Tuning an antibody against HspQ

The site on heat shock protein HspQ poses a mixed chemical problem. Acidic side chains sit among aromatic rings and polar loops, so a binder has to cover greasy surface while giving charged and polar groups partners to replace the water they lose.

Target sequence: MTDTIKARFGIGEIVQHNLFGYRGVIVDADAGFQGDEGWYNKNAPGNPSKSQPWYHLLVHGSVHHAYAAEINLVKDDTSDPVEHPELDYFFDTFIDGMYHRRRYSN

Starting antibody Fv: VH: QVQLQESGAGLVKPSETLSLTCGVAGGSIRTAFFSWIRQPPGKGLEWIGEISVIRPARYNPSLKSRVTISVDTSKSQFSLKLSSVTAADTAVYYCARTDVREPGFPEDDYWGQGTLVTVSS VL: DIQMTQSPSILSASVGDRVTITCRASQSISNYLAWYQQKPGKAPTLVIYDATKLASGVPSRFSGTESGTEFTLTISSLQPDDFATYYCQQYYSPPYTFGQGTKLEIK

Predicted starting complex, target first:
Amino acid sequence: MTDTIKARFGIGEIVQHNLFGYRGVIVDADAGFQGDEGWYNKNAPGNPSKSQPWYHLLVHGSVHHAYAAEINLVKDDTSDPVEHPELDYFFDTFIDGMYHRRRYSN
Amino acid sequence: QVQLQESGAGLVKPSETLSLTCGVAGGSIRTAFFSWIRQPPGKGLEWIGEISVIRPARYNPSLKSRVTISVDTSKSQFSLKLSSVTAADTAVYYCARTDVREPGFPEDDYWGQGTLVTVSS
Amino acid sequence: DIQMTQSPSILSASVGDRVTITCRASQSISNYLAWYQQKPGKAPTLVIYDATKLASGVPSRFSGTESGTEFTLTISSLQPDDFATYYCQQYYSPPYTFGQGTKLEIK
Repeated sequence: MTDTIKARFGIGEIVQHNLFGYRGVIVDADAGFQGDEGWYNKNAPGNPSKSQPWYHLLVHGSVHHAYAAEINLVKDDTSDPVEHPELDYFFDTFIDGMYHRRRYSN
Repeated sequence: QVQLQESGAGLVKPSETLSLTCGVAGGSIRTAFFSWIRQPPGKGLEWIGEISVIRPARYNPSLKSRVTISVDTSKSQFSLKLSSVTAADTAVYYCARTDVREPGFPEDDYWGQGTLVTVSS
Repeated sequence: DIQMTQSPSILSASVGDRVTITCRASQSISNYLAWYQQKPGKAPTLVIYDATKLASGVPSRFSGTESGTEFTLTISSLQPDDFATYYCQQYYSPPYTFGQGTKLEIK
């Protein structure tokens, strides 16, 4: 088996946090934890592994972001849109339960 | 453990560019939002803007045409440039940090000590 | 921009007093309001976030309330260390505006 870490979720996917119950849309992903020890000890409930994917989220129905370990996330089963004031900065469209960014490139 | 330190020239001539850096020690910049706030002597606080490594800066519209905030991840530094300054830009300038957090945990804030920038001929 | 109006501008009080400072938003900001304490020559420090929640290490004599667009900071029994200038700040929508400040002075 390879030592490649594979993310279960991608940018634009809607997920639910299985501990706190909030919904959010993924705006960035790290192959492993990129915070610091102080943050982890204060903000990472259940001490999830640092060696898994960690995701930046726009938290539905709020102005807040979150940074969550993959083990704590499940696919959102509603496919409902997320409400967040920064959505339009990250994404252009919402199609089939996913957010997408149209990029200007050749 | 996280420490913020503002640095830059304390005296700037009118019409020139005010330039400050905020050095970040003792923490990752990946999970944080960094802000610049200023306070004219004897006056209240004014939010200038914020940045993180996951998205570009957002600015106070009153300053947007003159302000640039940037991040240098290799140096763990955030910077402020304010062009075309006048005496009205004389203030103590603070950098501040707010961590991304999960709901239910207490919030902390981290501020630099502030640096006075005087705009004078 | 969302305007934050603080009252009073200056509040004189004695150690042991209960004091209340008010901040009114020009529109709904949900609970996205912070209270800061600032002493002369020092950076502000966070007291209350999300309108009602104590920041890390803040004494329980501080409390926050919200009702519609009106927010309060209350100190139930004023201590000598509490004499300072207090600012509210909304973080619902940029620019994240501050109130004008309330100077809490010793009587």

All structures and outcomes here are computed predictions, with no binding measured. HC and LC mark the antibody's heavy and light chains, unprefixed residues belong to HspQ, and numbering is sequential along each chain. Each variant is built on and compared with the template, the best design so far.

1. Problem: Is HC Pro103Leu good or bad news for binding? Solution: Neither, in the prediction. This CDR-H3 residue trades packing against Tyr22 for packing against Phe20, while its neighbors gain some contacts and lose others. The exchanges seem to cancel, and proline stays.

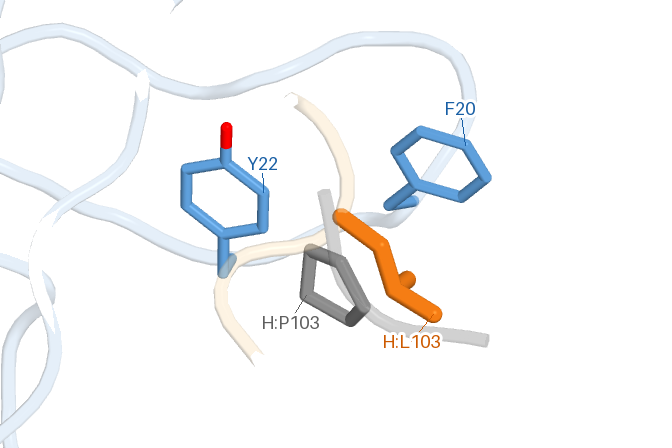
HC Pro103Leu near Phe20 and Tyr22, with the old side chain gray, the new one orange and target residues blue. Only one of the repeated predictions is pictured each time, with dashes for its possible hydrogen bonds; only those that persist from model to model count as bonds in the text.

2. Problem: How does HC Glu102Gln affect binding? Solution: Positively, the prediction says. In CDR-H3, glutamine keeps the Phe20 contact and Tyr22 hydrogen bond, and adds hydrogen bonds to Tyr67's backbone and, through its own backbone, to Asn43. A neutral amide, able to donate hydrogen bonds, probably suits this aromatic patch better than a carboxylate. This becomes the template.

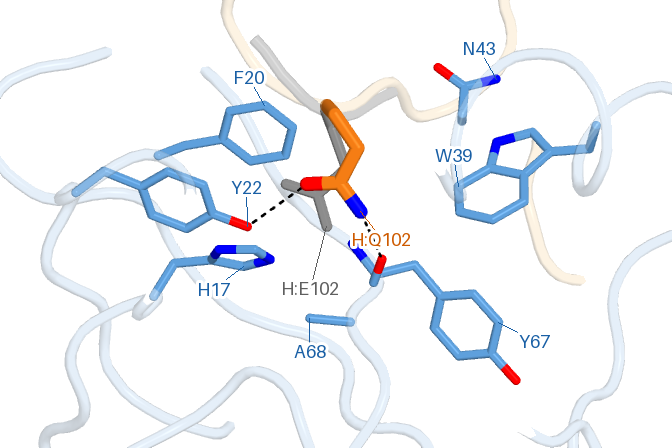
HC Glu102Gln among Phe20, Tyr22, Asn43 and Tyr67.

3. Problem: Should we expect HC Arg101Tyr to boost binding? Solution: No, expect little change. Tyrosine replaces arginine's hydrogen bond to His64 with packing, and its backbone bonds to that of His65. Elsewhere CDR-H3 loses hydrogen bonds to Trp39, Tyr22 and Asn43, perhaps offsetting the gains. The template stands.

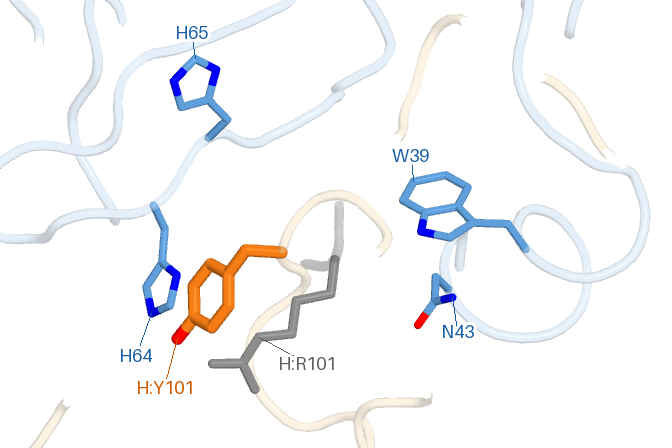
HC Arg101Tyr near His64 and His65.

4. Problem: Would HC Arg101Leu give a better binder? Solution: No, a worse one is predicted. Leucine rests against His64 but makes neither arginine's hydrogen bond nor tyrosine's backbone bond. Packing alone appears insufficient, so arginine stays.

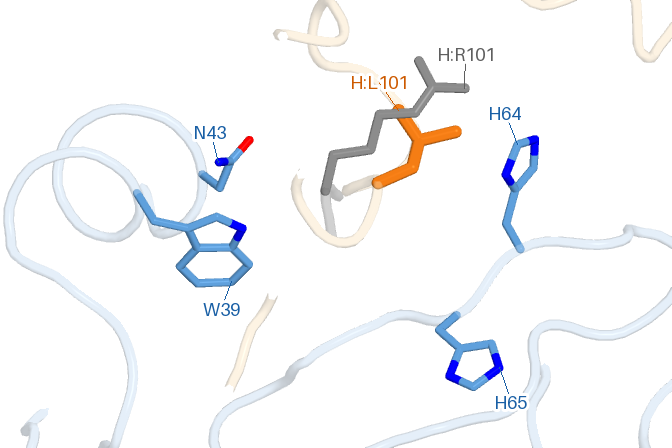
HC Arg101Leu near His64 and His65.

5. Problem: Would HC Phe105Leu change the antibody's grip? Solution: No, its predicted grip stays about the same. The smaller CDR-H3 side chain still covers Phe20 and Asn43 but no longer reaches Lys42 or Pro45, suggesting those two contacts are dispensable. The template is unchanged.

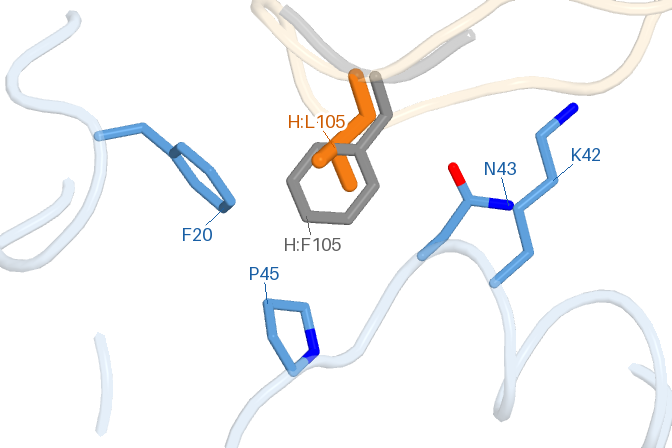
HC Phe105Leu with Phe20, Lys42, Asn43 and Pro45.

6. Problem: Is LC Tyr32Met good or bad news? Solution: Very bad, as predicted binding falls sharply. The CDR-L1 tyrosine lies against Ser62, Val63 and His64. Methionine loses His64, and the backbone bond from HC Gln102 to Asn43 also goes. A broad, rigid ring probably fits this target loop better than a flexible chain, and tyrosine stays.

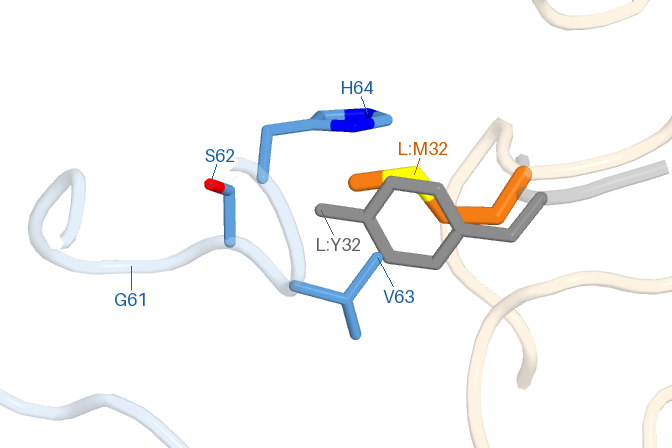
LC Tyr32Met beside the target loop from Gly61 to His64.

7. Problem: What is the impact of HC Arg58Gln? Solution: Negligible, by the prediction. In the template, this CDR-H2 arginine only grazes Glu86. Glutamine instead packs against Tyr89 and hydrogen bonds to it, without evident benefit, so it is not kept.

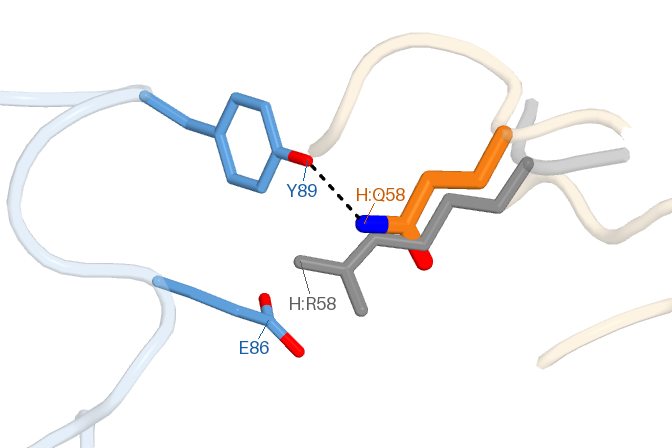
HC Arg58Gln with Glu86 and Tyr89.

8. Problem: Should we expect HC Arg97His to boost binding? Solution: No, expect a decline. At the base of CDR-H3, arginine forms a salt bridge with Asp36. The shorter, mostly neutral histidine makes no lasting contact, and HC Asp99 now sits near Asp36. Positive charge probably matters between these acids, and arginine remains.

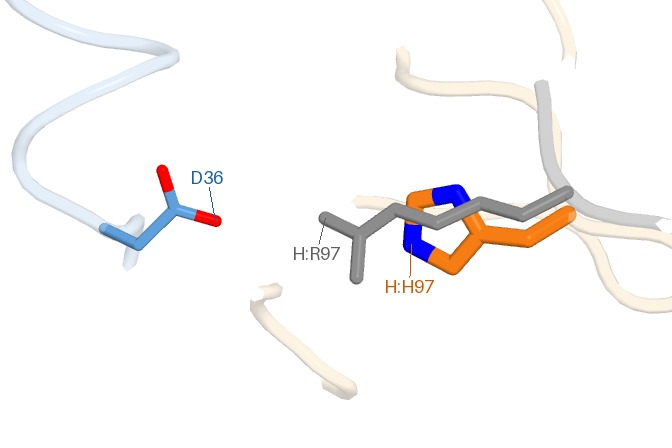
HC Arg97His with Asp36.

9. Problem: Would HC Gln102Leu give a better binder? Solution: No, it is predicted to be worse. Leucine touches His65 but gives up Phe20 and the hydrogen bonds to Tyr22, Asn43 and Tyr67, while its neighbors release Trp39. Glutamine's advantage therefore seems to go beyond lacking a charge, and it stays.

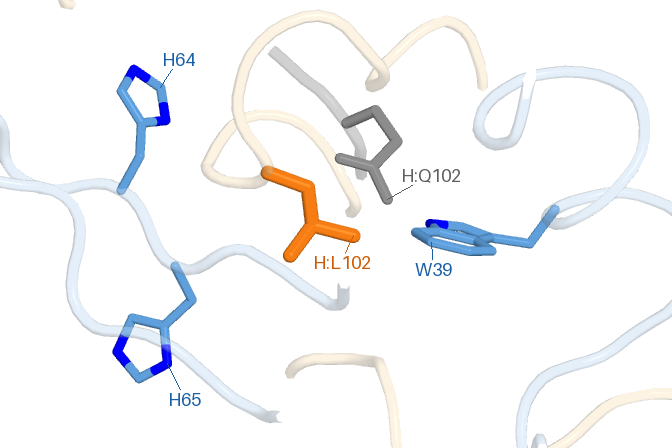
HC Gln102Leu near Trp39, His64 and His65, with the old binder laid onto the new pose.

10. Problem: Would LC Tyr92Thr change the grip? Solution: No, the modelled grip is much the same. Either residue at this CDR-L3 position merely brushes Val63, so the ring seems to contribute little. The template stands.

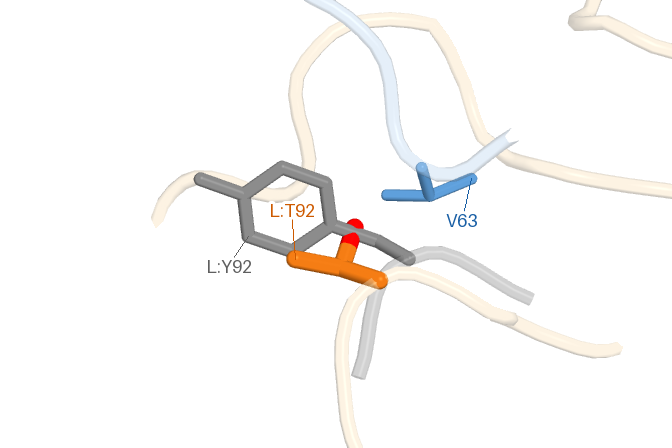
LC Tyr92Thr with Val63.

11. Problem: Is HC Arg58Tyr good or bad news? Solution: The predicted news is neutral. Tyrosine hydrogen bonds to Glu86 and packs against it and Tyr89, while HC Gln102 loses its backbone bond to Asn43. Again, fuller contact than arginine's brings no advantage, and the mutation is dropped.

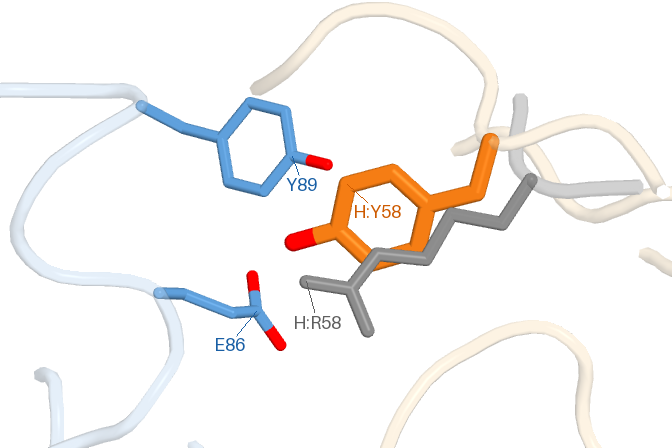
HC Arg58Tyr with Glu86 and Tyr89.

12. Problem: How does HC Pro56Gly affect binding? Solution: The predicted effect is positive. The template's proline has no stable target contact, and glycine only skims Tyr89. Their CDR-H2 neighbors gain, however: HC Ile54 packs against Asp28, and HC Arg55 reaches Phe90 and bonds to Tyr89 through its backbone. Glycine's flexibility may let the loop settle. This becomes the template.

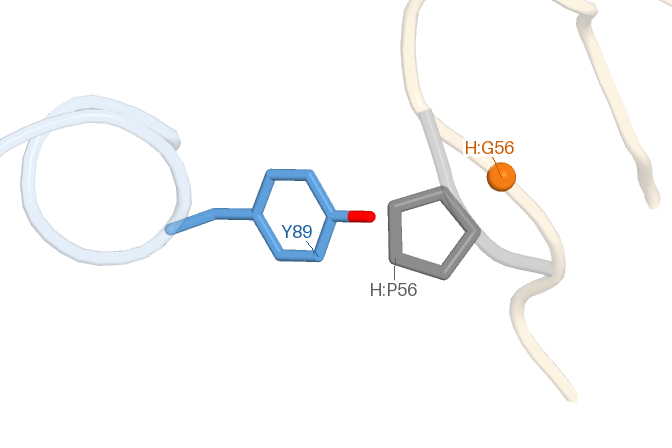
HC Pro56Gly with Tyr89.

13. Problem: Should we expect LC Tyr92Ile to boost binding? Solution: No, expect no real change. Like tyrosine and threonine, isoleucine makes only glancing contact with Val63, suggesting a tolerant edge position. Tyrosine stays.

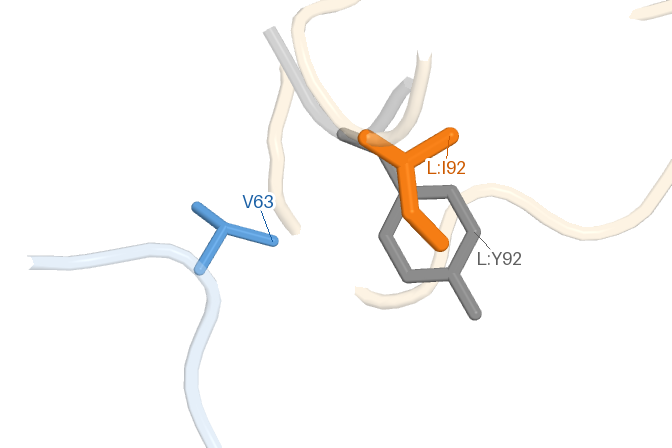
LC Tyr92Ile with Val63.

14. Problem: Would HC Glu107Met give a better binder? Solution: Yes, a better one is predicted. Neither CDR-H3 residue holds a target contact, so the effect looks indirect. HC Val100 gains packing against Trp39 and Tyr67, and HC Arg101 against His64, although HC Gln102 loses its Tyr22 hydrogen bond and its backbone bond to Asn43. Removing a negative charge may also help against an acidic target. This becomes the template.

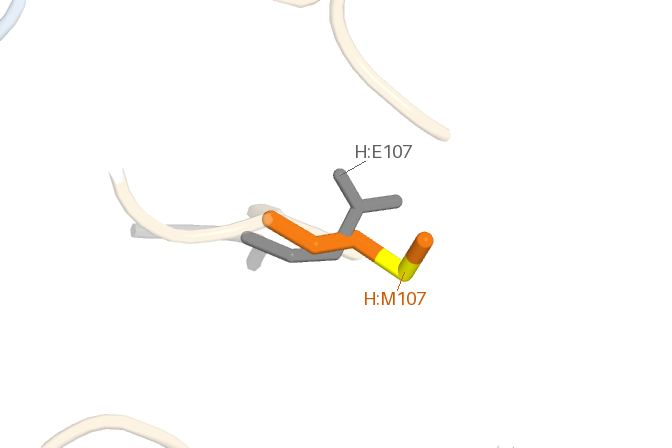
HC Glu107Met, with no target residue close enough to draw.

15. Problem: Would HC Phe33Pro change the grip? Solution: Yes, the predicted grip loosens. The CDR-H1 phenylalanine rests on His65, a contact proline loses. Proline also restricts the backbone, so either effect could be responsible. Phenylalanine stays.

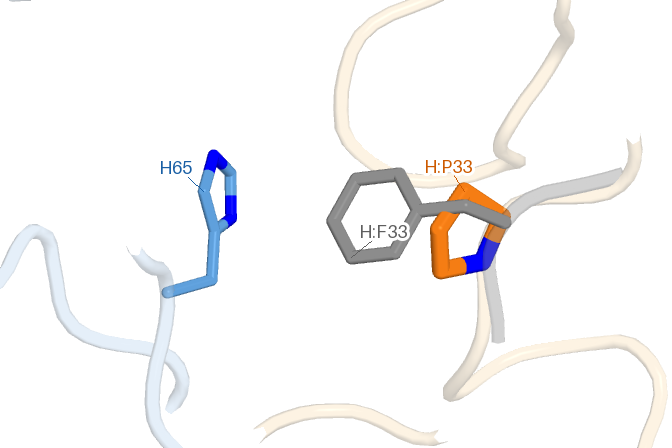
HC Phe33Pro with His65.

16. Problem: Is HC Arg101Ser good or bad news? Solution: Bad, as predicted binding suffers. Serine hydrogen bonds to Asn43 but abandons His64, and HC Val100 loses its packing against Trp39 and Tyr67. Alongside tyrosine and leucine, this suggests the position prefers a long side chain with a flat, polar end. Arginine remains.

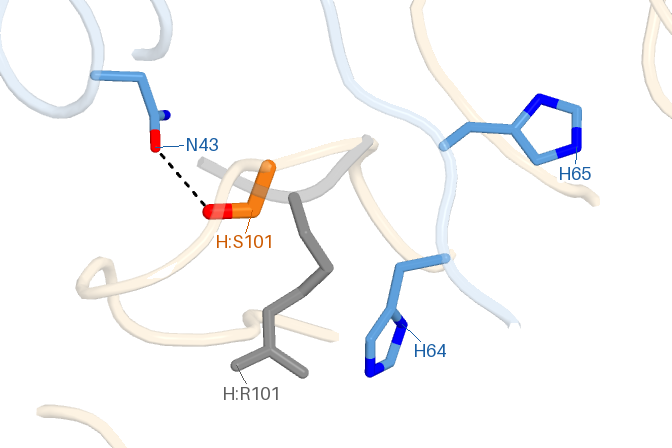
HC Arg101Ser with Asn43, His64 and His65.

17. Problem: What is the impact of HC Arg30Gln? Solution: Negligible, in the prediction. This CDR-H1 residue exchanges salt bridges with Asp28 and Asp30 for a hydrogen bond to Asp30, still touching Gln34. Its charge appears optional, and the template stands.

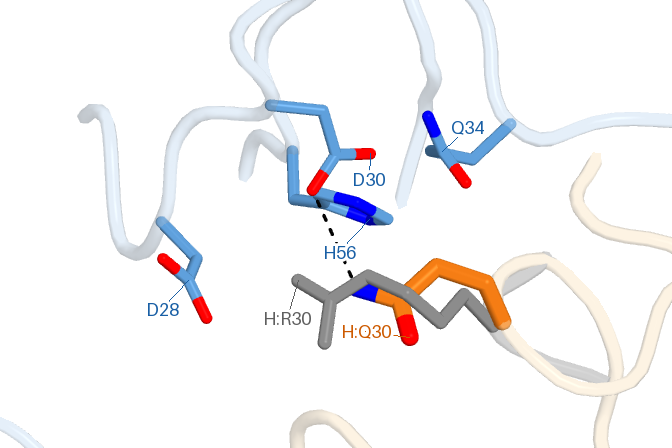
HC Arg30Gln with Asp28, Asp30, Gln34 and His56.

18. Problem: Should we expect HC Arg30Lys to boost binding? Solution: No, expect about the same. Lysine preserves both salt bridges and shifts its packing from Gln34 to Asp30. The swap looks even, and arginine stays.

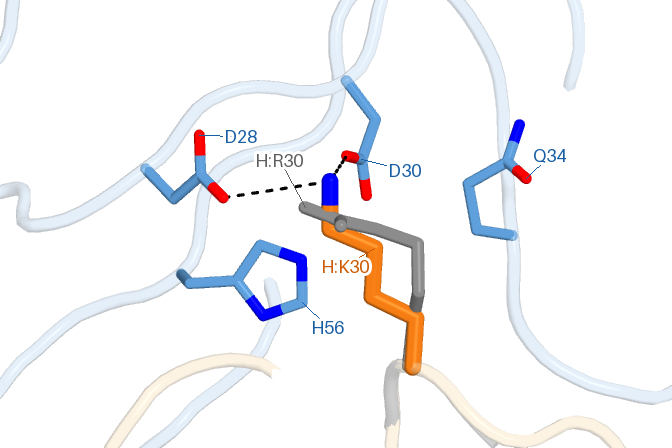
HC Arg30Lys with Asp28, Asp30, Gln34 and His56.

The best design is HC Pro56Gly + HC Glu102Gln + HC Glu107Met. It is predicted to bind far better than the start, with a confidently modelled interface.

Final sequence: VH: QVQLQESGAGLVKPSETLSLTCGVAGGSIRTAFFSWIRQPPGKGLEWIGEISVIRGARYNPSLKSRVTISVDTSKSQFSLKLSSVTAADTAVYYCARTDVRQPGFPMDDYWGQGTLVTVSS VL: DIQMTQSPSILSASVGDRVTITCRASQSISNYLAWYQQKPGKAPTLVIYDATKLASGVPSRFSGTESGTEFTLTISSLQPDDFATYYCQQYYSPPYTFGQGTKLEIK

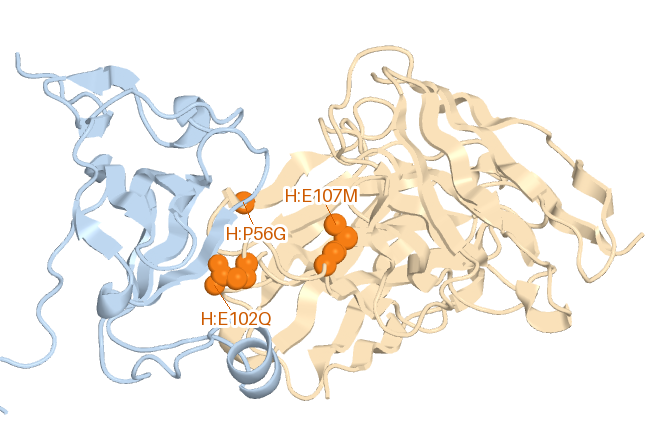
The whole final complex, with HspQ pale blue, the antibody pale orange and the side chains that differ from the start as orange spheres.

What does HspQ want from a binder? The predictions favor large, flat groups around His64 and His65: aromatic rings at LC 32 and HC 33, and arginine or tyrosine at HC 101. They also favor HC Arg97 opposite Asp36, and a neutral amide at HC 102 beside Phe20 and Asn43. Glycine at HC 56 and methionine at HC 107 seem to help indirectly, by letting neighbors pack against the target's aromatic residues.

HC 30, 58, 103 and 105 and LC 92 tolerate the replacements tried, even when contacts change. The mutations to avoid, on these predictions, are histidine at HC 97, leucine or serine at HC 101, leucine at HC 102, proline at HC 33 and, above all, methionine in place of LC Tyr32.